Minibinder variants against fission yeast Psf1

The starting design was a helical minibinder of 91 residues that lay with its first, third and fourth helices against a largely helical surface of its target, the DNA replication complex GINS protein Psf1 from Schizosaccharomyces pombe. All structures here are computer models of the binder on the target, and every outcome is a prediction drawn from them, not a measurement.

Target sequence: MENGLGNRSNKLIRDSKRTQYLDYLPPYQADTVNDVVNEIRAADRESLGILQNVTHEASQPFQPQDHPSEAAALLMFHSSSIYNKRCLMAYHNLRLQRLRQYCWSGGKRMESCLDTSLSTYERDYLTRYSELLAAYKGAWSELDLTGSLVPPKNLFIDVRVLKDVGDIETEYGTINLTKNSQLHVRATDVERLIAQGFLAKL

Starting binder sequence: SKELEELAQLALSILQQVLKKFKKSGKEPKKVKTIEELIAKRKENPHAFIMQAGLLLLAAVEGTDEAWEKAVAQAEDNAAKFKEMDDFENS

Backbone model:
Amino acid sequence: MENGLGNRSNKLIRDSKRTQYLDYLPPYQADTVNDVVNEIRAADRESLGILQNVTHEASQPFQPQDHPSEAAALLMFHSSSIYNKRCLMAYHNLRLQRLRQYCWSGGKRMESCLDTSLSTYERDYLTRYSELLAAYKGAWSELDLTGSLVPPKNLFIDVRVLKDVGDIETEYGTINLTKNSQLHVRATDVERLIAQGFLAKL
Amino acid sequence: SKELEELAQLALSILQQVLKKFKKSGKEPKKVKTIEELIAKRKENPHAFIMQAGLLLLAAVEGTDEAWEKAVAQAEDNAAKFKEMDDFENS
Repeated sequence: MENGLGNRSNKLIRDSKRTQYLDYLPPYQADTVNDVVNEIRAADRESLGILQNVTHEASQPFQPQDHPSEAAALLMFHSSSIYNKRCLMAYHNLRLQRLRQYCWSGGKRMESCLDTSLSTYERDYLTRYSELLAAYKGAWSELDLTGSLVPPKNLFIDVRVLKDVGDIETEYGTINLTKNSQLHVRATDVERLIAQGFLAKL
Repeated sequence: SKELEELAQLALSILQQVLKKFKKSGKEPKKVKTIEELIAKRKENPHAFIMQAGLLLLAAVEGTDEAWEKAVAQAEDNAAKFKEMDDFENS
């Protein structure tokens, strides 16, 4: 049974790399993901079986120089499992990043493909993230309408990020708000985040 | 990455024992060169080193030239996959 080490998981990465800058998101590769997960589980089972057979009653530490065939098989199964896990994480993280970018862009770049391309989890994530973002933007609109009857004294302020927010768009570009970072930002861009406890004015 | 460091040390230890055996026999200069080149490059990509070492070790246990050449070809293919993964993660 030779599918090559990591061929299925490498396919996920190659397809992601080829399509990451396109206007559409390719369909979620559920069958390939399942196959990679099963490969990981199979590799873990094989590794455990080898260790149990070699250590016999588990009273002796494994000595790889005494069992070269078993040591080689363990290296292959463990490294294959780690490689496949890296690929799965990279695949899913890139897809979620693209969904976040879609939400922040107002839906301009991937609108035509989303209904047919997303896994169930991805659709749920998109809905929750979109609702969170809409509530966030609505709070900004409400604050602007009811807030300042007095001209702001300072256009830019220094802030510390207290909670991860992710990327936000401002008229000066996209800002990533990572916990514990310090930024010099326009006060009107962040007033609501300060009020909600995501940022602290310095 | 601690797990990778431990696996890389295991792979290195076993490859050095196999290298000694091939050098002692004097009959396998190409296999010696292949192992030495792999060890020299181990720090460039420790994960790739571990997987390639596993392939070469299994071939060394089988003991045929056919198994060895197949393992070398697969190791070269795996090196390309790891380069693709590293490029993807760093882009």

Binder helix 1 ran past target Pro64, Leu75 and His78. Helix 3 followed the target from Pro68 to Arg86 and set its own Met51 against target Leu5, Ser79 and Ser80. On helix 4, Lys81 hydrogen-bonded to target Asn7, Met85 and Phe88 flanked target Ile13, and Asp86 and Glu89 formed salt bridges with target Arg86. Each mutant was made from, and compared with, the best design so far, called the reference. All changes were in the binder.

1. The first mutant combined L10M in helix 1 with V61E in helix 3. Leu10 had rested on target Pro64 and Leu75, and Val61 on target Pro68 and Ser69. Predicted affinity increased greatly, and the mutant became the reference. Both new side chains kept the same partners, so the contacts did not explain the gain. Flexible methionine may have fitted its nonpolar patch better, but neither change was tested alone.

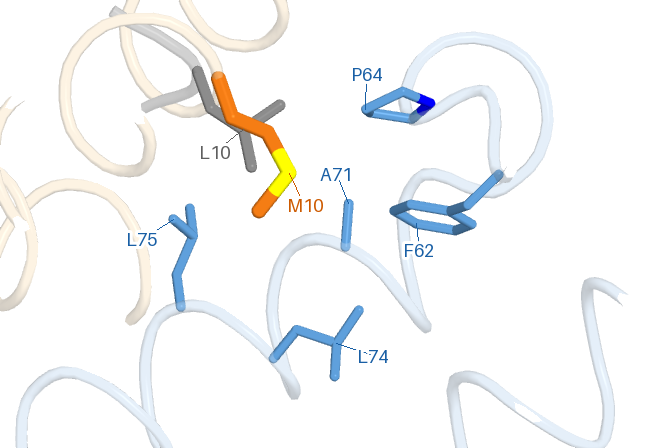
L10M is shown with the old side chain in gray, the new one in orange, and target Phe62, Pro64, Ala71, Leu74 and Leu75 in blue. The close-ups each come from a single predicted structure, whose polar contacts are dashed; only those that persist from model to model count as bonds in the text.

2. L7F and L58A replaced two leucines, the first lying against target Leu75 and His78, the second against target Ala72 and Met76. The mutant was a better predicted binder and was carried forward. Phe7 stayed on target His78, while Ala58 only grazed target Ala72. Binder Glu3 and Ile50 also reached target His78, and binder Met51 reached target Met76, suggesting that the helices had settled a little differently.

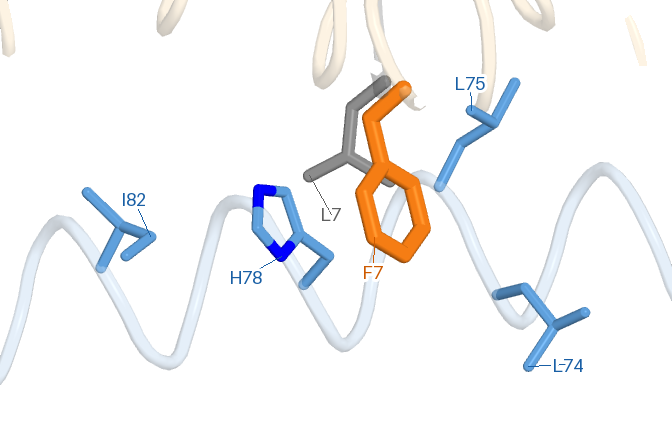
The L7F change appears beside target Leu74, Leu75, His78 and Ile82.

3. H47G in helix 3 came with Q74A and F82Q in helix 4. His47 had touched target Ile82, Gln74 had brushed target Asn3 and Gly4, and Phe82 had met target Leu5, Ser79 and Tyr83. Predicted affinity was about unchanged, and the reference stayed. The Gly47 backbone hydrogen-bonded to target Ser79, Ala74 skimmed target Glu2, and Gln82 kept target Tyr83 while bonding to target Arg86. New polar contacts may have offset lost packing.

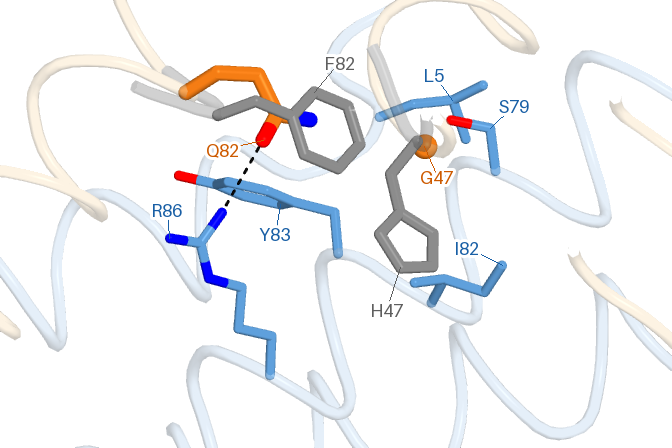
F82Q and H47G are drawn with target Leu5, Ser79, Ile82, Tyr83 and Arg86.

4. M51F and M85E exchanged two methionines. Met51 in helix 3 had sat against target Met76, Ser79 and Ser80, and Met85 in helix 4 against target Ile13, Arg86 and Cys87. The pair was expected to reduce affinity and was dropped. Phe51 contacted target Leu5, Met76 and Ser79, while Glu85 formed a salt bridge with target Arg86 but left target Ile13. The likely cost was a charge in a partly nonpolar site, a rigid ring in place of a pliable chain, or both.

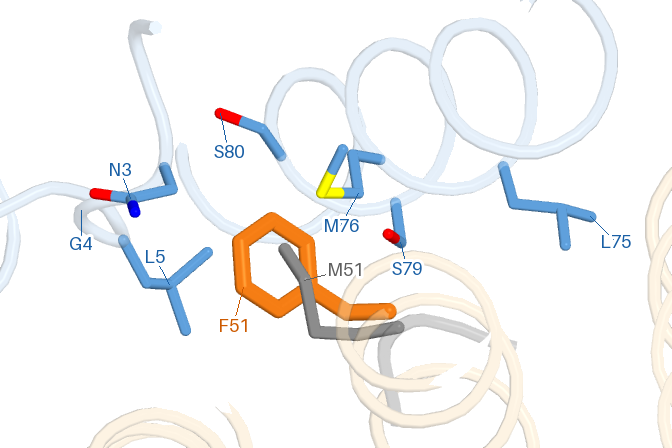
M51F is shown among target Leu5, Leu75, Met76, Ser79 and Ser80.

5. E61V restored the original valine, alongside Q74L and N78F in helix 4. Glu61 had leaned on target Pro68, Gln74 had lain at the fringe of target Asn3 and Gly4, and Asn78 had touched target Leu5. This mutant scored above the reference and replaced it. Val61 and Phe78 kept their predecessors' partners, and binder Leu74 lightly touched target Met1 and Glu2. Phenylalanine plausibly suited target Leu5 better than a polar amide did, though the three changes shared the credit.

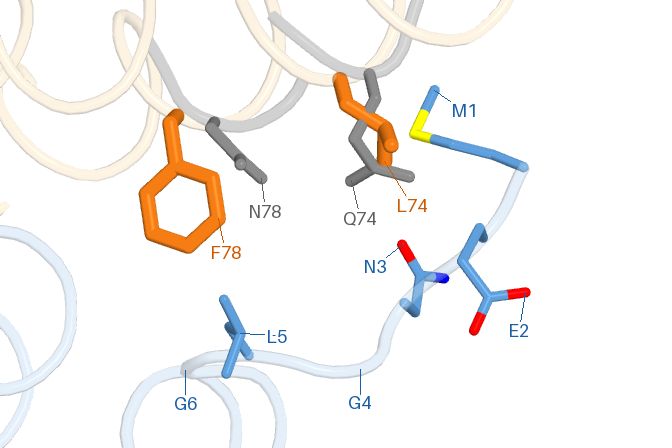
N78F and Q74L appear beside the target segment from Met1 to Gly6.

6. F7E, G54A and K81N altered all three contacting helices. Phe7 had covered target Leu74 and His78, and Gly54 had lain just within reach of target Ala72, Leu75 and Met76. Lys81 had hydrogen-bonded to target Asn7 and rested on target Asn10 and Tyr83. The mutant was expected to be a far weaker binder and was discarded. It could not be placed reliably on the target, so there were no new contacts to interpret. A charge at position 7, crowding at 54 and a shorter reach at 81 were all possible causes.

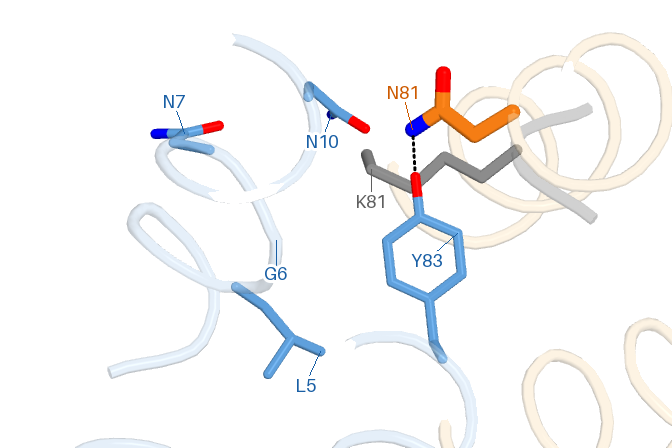
K81N is drawn with target Leu5, Gly6, Asn7, Asn10 and Tyr83.

7. L57E was paired with F88W. Leu57 in helix 3 had contacted target Pro68, Ala71 and Ala72, and Phe88 in helix 4 had contacted target Lys17 and Ala90. The mutant scored about level with the reference, which was retained. Trp88 kept both partners, and Glu57 kept target Pro68 and Ala72. Both sites may have been open enough to solvent to accommodate the charge or the larger ring.

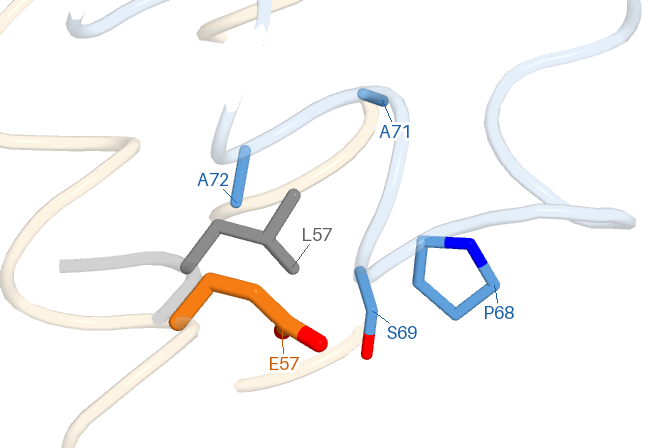
L57E is shown next to target Pro68, Ser69, Ala71 and Ala72.

8. M51T and F82Y were made together. Met51 had lain across target Met76, Ser79 and Ser80, and Phe82 against target Tyr83. Predicted affinity decreased sharply, and neither change was kept. Tyr82 still met target Tyr83, but Thr51 traded the methionine's packing for a hydrogen bond to target Ser79. The short, branched threonine probably left the middle of the interface underfilled.

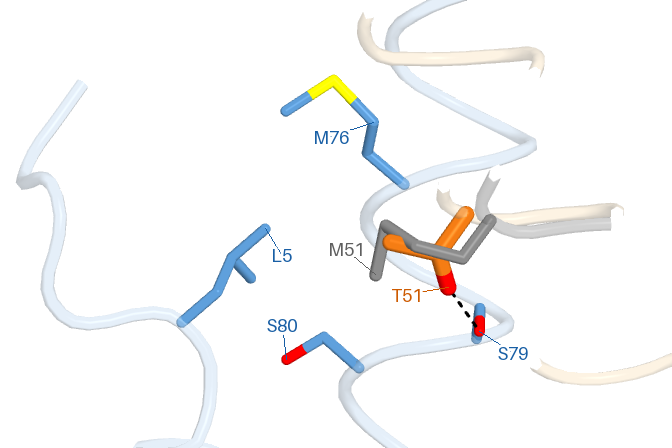
M51T appears with target Leu5, Met76, Ser79 and Ser80.

9. F82Y was next combined with I50Q in helix 3. Ile50 had rested on target Leu75, His78 and Ser79, and Phe82 on target Tyr83. This mutant was expected to bind about as well as the reference and was not adopted. Gln50 hydrogen-bonded to target His78, and Tyr82 to target Ser79 and the backbone of target Tyr83, perhaps making up for the lost isoleucine packing. Since tyrosine was tolerated here, M51T was the likelier cause of the loss in mutant 8.

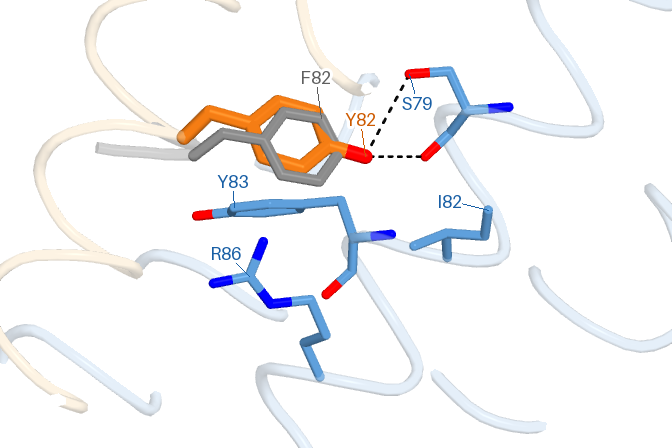
F82Y is drawn beside target Ser79, Ile82, Tyr83 and Arg86.

10. F82E and M85L changed neighboring turns of helix 4. Phe82 had touched target Tyr83, and Met85 had sat among target Ile13, Tyr83, Arg86 and Cys87. The result was a slightly better predicted binder, which became the reference. Glu82 held on to target Tyr83 and added a salt bridge with target Arg86, while Leu85 preserved the methionine's contacts. Read alongside mutant 4, this suggested that the arginine was better paired from position 82, with 85 left nonpolar, although neither change was isolated.

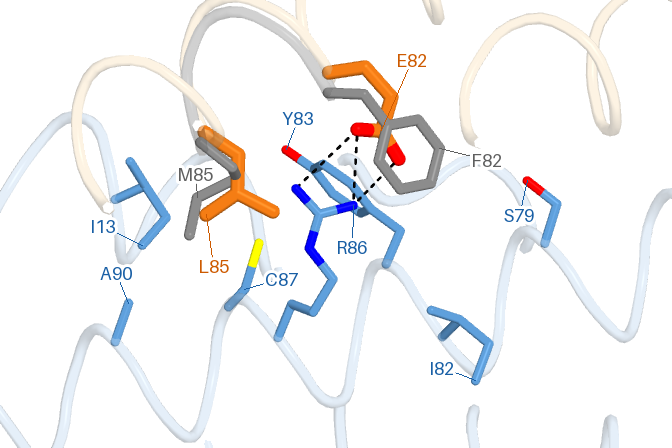
M85L and F82E are shown with target Ile13, Tyr83, Arg86 and Cys87.

11. F7S and H47M replaced two ring side chains. Phe7 had leaned on target His78, while His47 had touched target Arg86 and bonded through its backbone to target Ser79. Predicted affinity hardly moved, and the reference stood. Ser7 hydrogen-bonded to target His78, and Met47 lay on target Ile82 and Arg86. Histidine can either pack or hydrogen-bond, which may be why target His78 accepted such different partners.

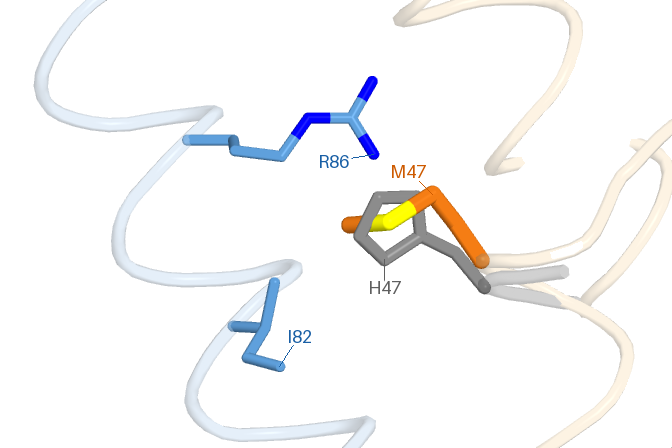
H47M appears next to target Ile82 and Arg86.

12. H47G and L74A shortened two residues. His47 had contacted target Ser79 and Arg86, and binder Leu74 had reached target Leu5. The mutant scored much like the reference and was set aside. Gly47 preserved the backbone hydrogen bond to target Ser79, which needs no side chain. Ala74 made no lasting contact and binder Phe78 also left target Leu5, so that packing appeared dispensable here, perhaps offset by a salt bridge gained between binder Asp86 and target Arg86.

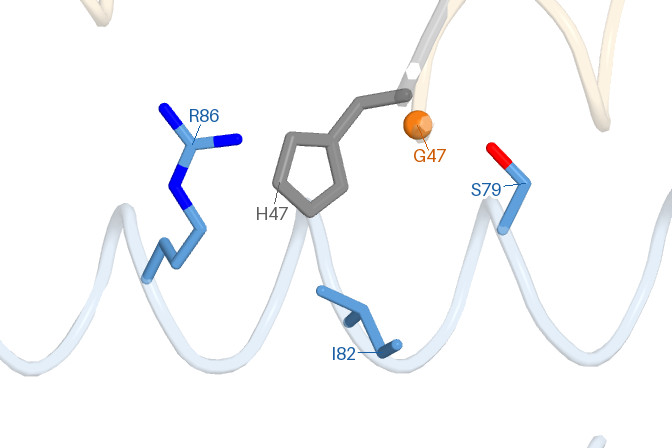
H47G is drawn with target Ser79, Ile82 and Arg86.

13. F7M and Q17S both lay in helix 1, where Phe7 had met target His78 and Gln17 had only grazed target Gln65. They were expected to leave affinity about the same and were not carried forward. Met7 contacted target Leu75 and His78, and Ser17 had no steady partner. Methionine seemed an adequate substitute for the ring, and position 17 had little contact to lose.

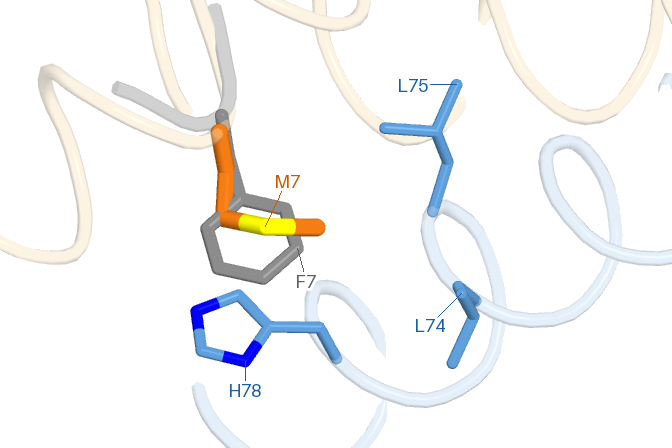
F7M is shown beside target Leu74, Leu75 and His78.

14. K33E, H47R and A75G fell in helices 2, 3 and 4. Of the old residues, only His47 had engaged the target consistently, at target Ser79 and Arg86. The mutant was a comparable predicted binder, so the reference remained. Glu33 and Gly75 stayed clear of the interface, and Arg47 lay against the similarly charged target Arg86. Solvent exposure may have softened the repulsion.

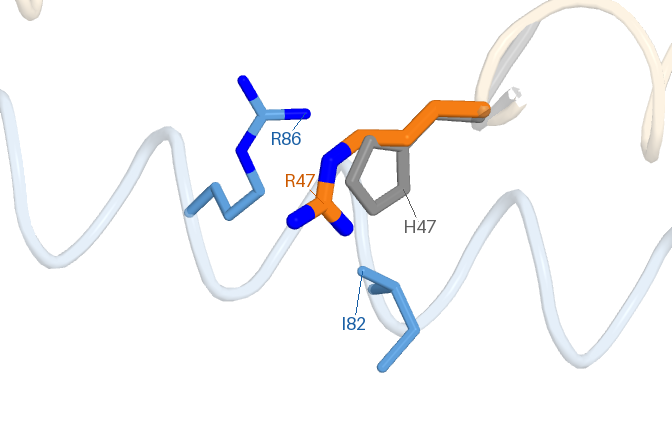
H47R appears with target Ile82 and Arg86.

15. H47T and A58W were both in helix 3. His47 had met target Ser79 and Arg86, and Ala58 had brushed target Ala72 and Met76. Predicted affinity stayed about level, and the reference was kept. Thr47 retained the backbone bond to target Ser79 and touched target Ile82. Trp58 reached target Met1, suggesting that its bulk found room toward the target's N-terminus without adding much.

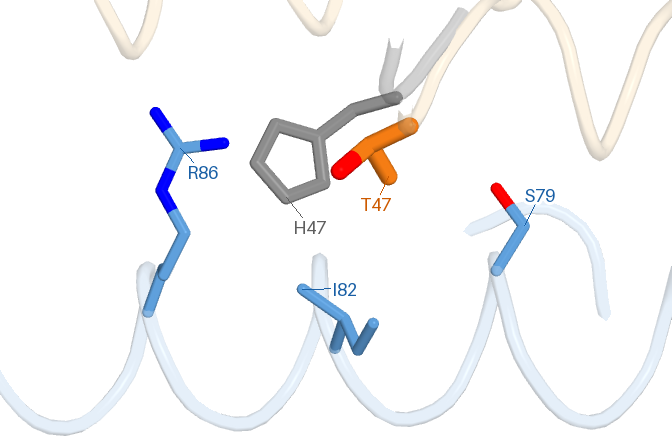
H47T is drawn next to target Ser79, Ile82 and Arg86.

The best design overall was mutant 10, a far better predicted binder than the start, with a confidently modeled interface. It carried L7F, L10M, L58A, Q74L, N78F, F82E and M85L.

Final binder sequence: SKELEEFAQMALSILQQVLKKFKKSGKEPKKVKTIEELIAKRKENPHAFIMQAGLLLAAAVEGTDEAWEKAVALAEDFAAKEKELDDFENS

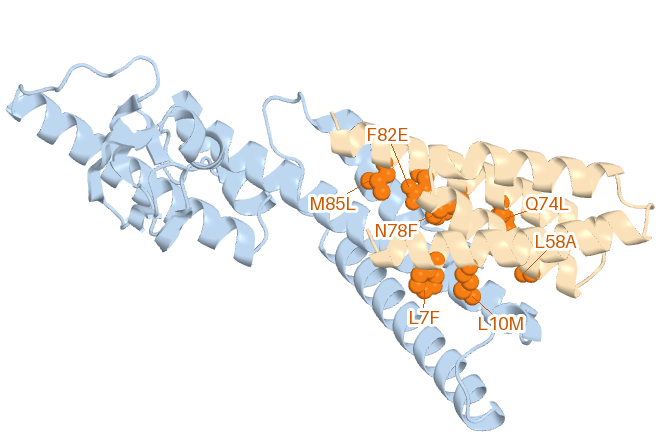
The final complex is shown with the target in pale blue, the binder in pale orange, and side chains that differ from the start as orange spheres.

The predictions favored a broad nonpolar face with a few well-placed polar partners. At its center, they preferred a long, flexible Met51 against target Leu5, Met76, Ser79 and Ser80. Binder Met10 covered the patch around target Pro64 and Leu75, and binder Leu74 and Phe78 gathered on target Leu5, though that contact seemed less essential. Near target Ile13, leucine or methionine suited binder position 85, and either phenylalanine or tryptophan served at 88. Binder Glu82 and Glu89 paired with target Arg86, while binder Lys81 hydrogen-bonded to target Asn7 and the backbone of target Leu5. Binder position 47 accepted very different side chains, 58 took alanine or tryptophan, and 7 took phenylalanine, methionine or serine.

The predictions argued most clearly against a short polar residue such as threonine at binder position 51. They also disfavored phenylalanine at 51 together with glutamate at 85 and, more strongly, the combination of F7E, G54A and K81N, although the individual changes in those sets were never separated. An added hydrogen bond or salt bridge did not by itself raise predicted affinity when nonpolar packing was given up to make it.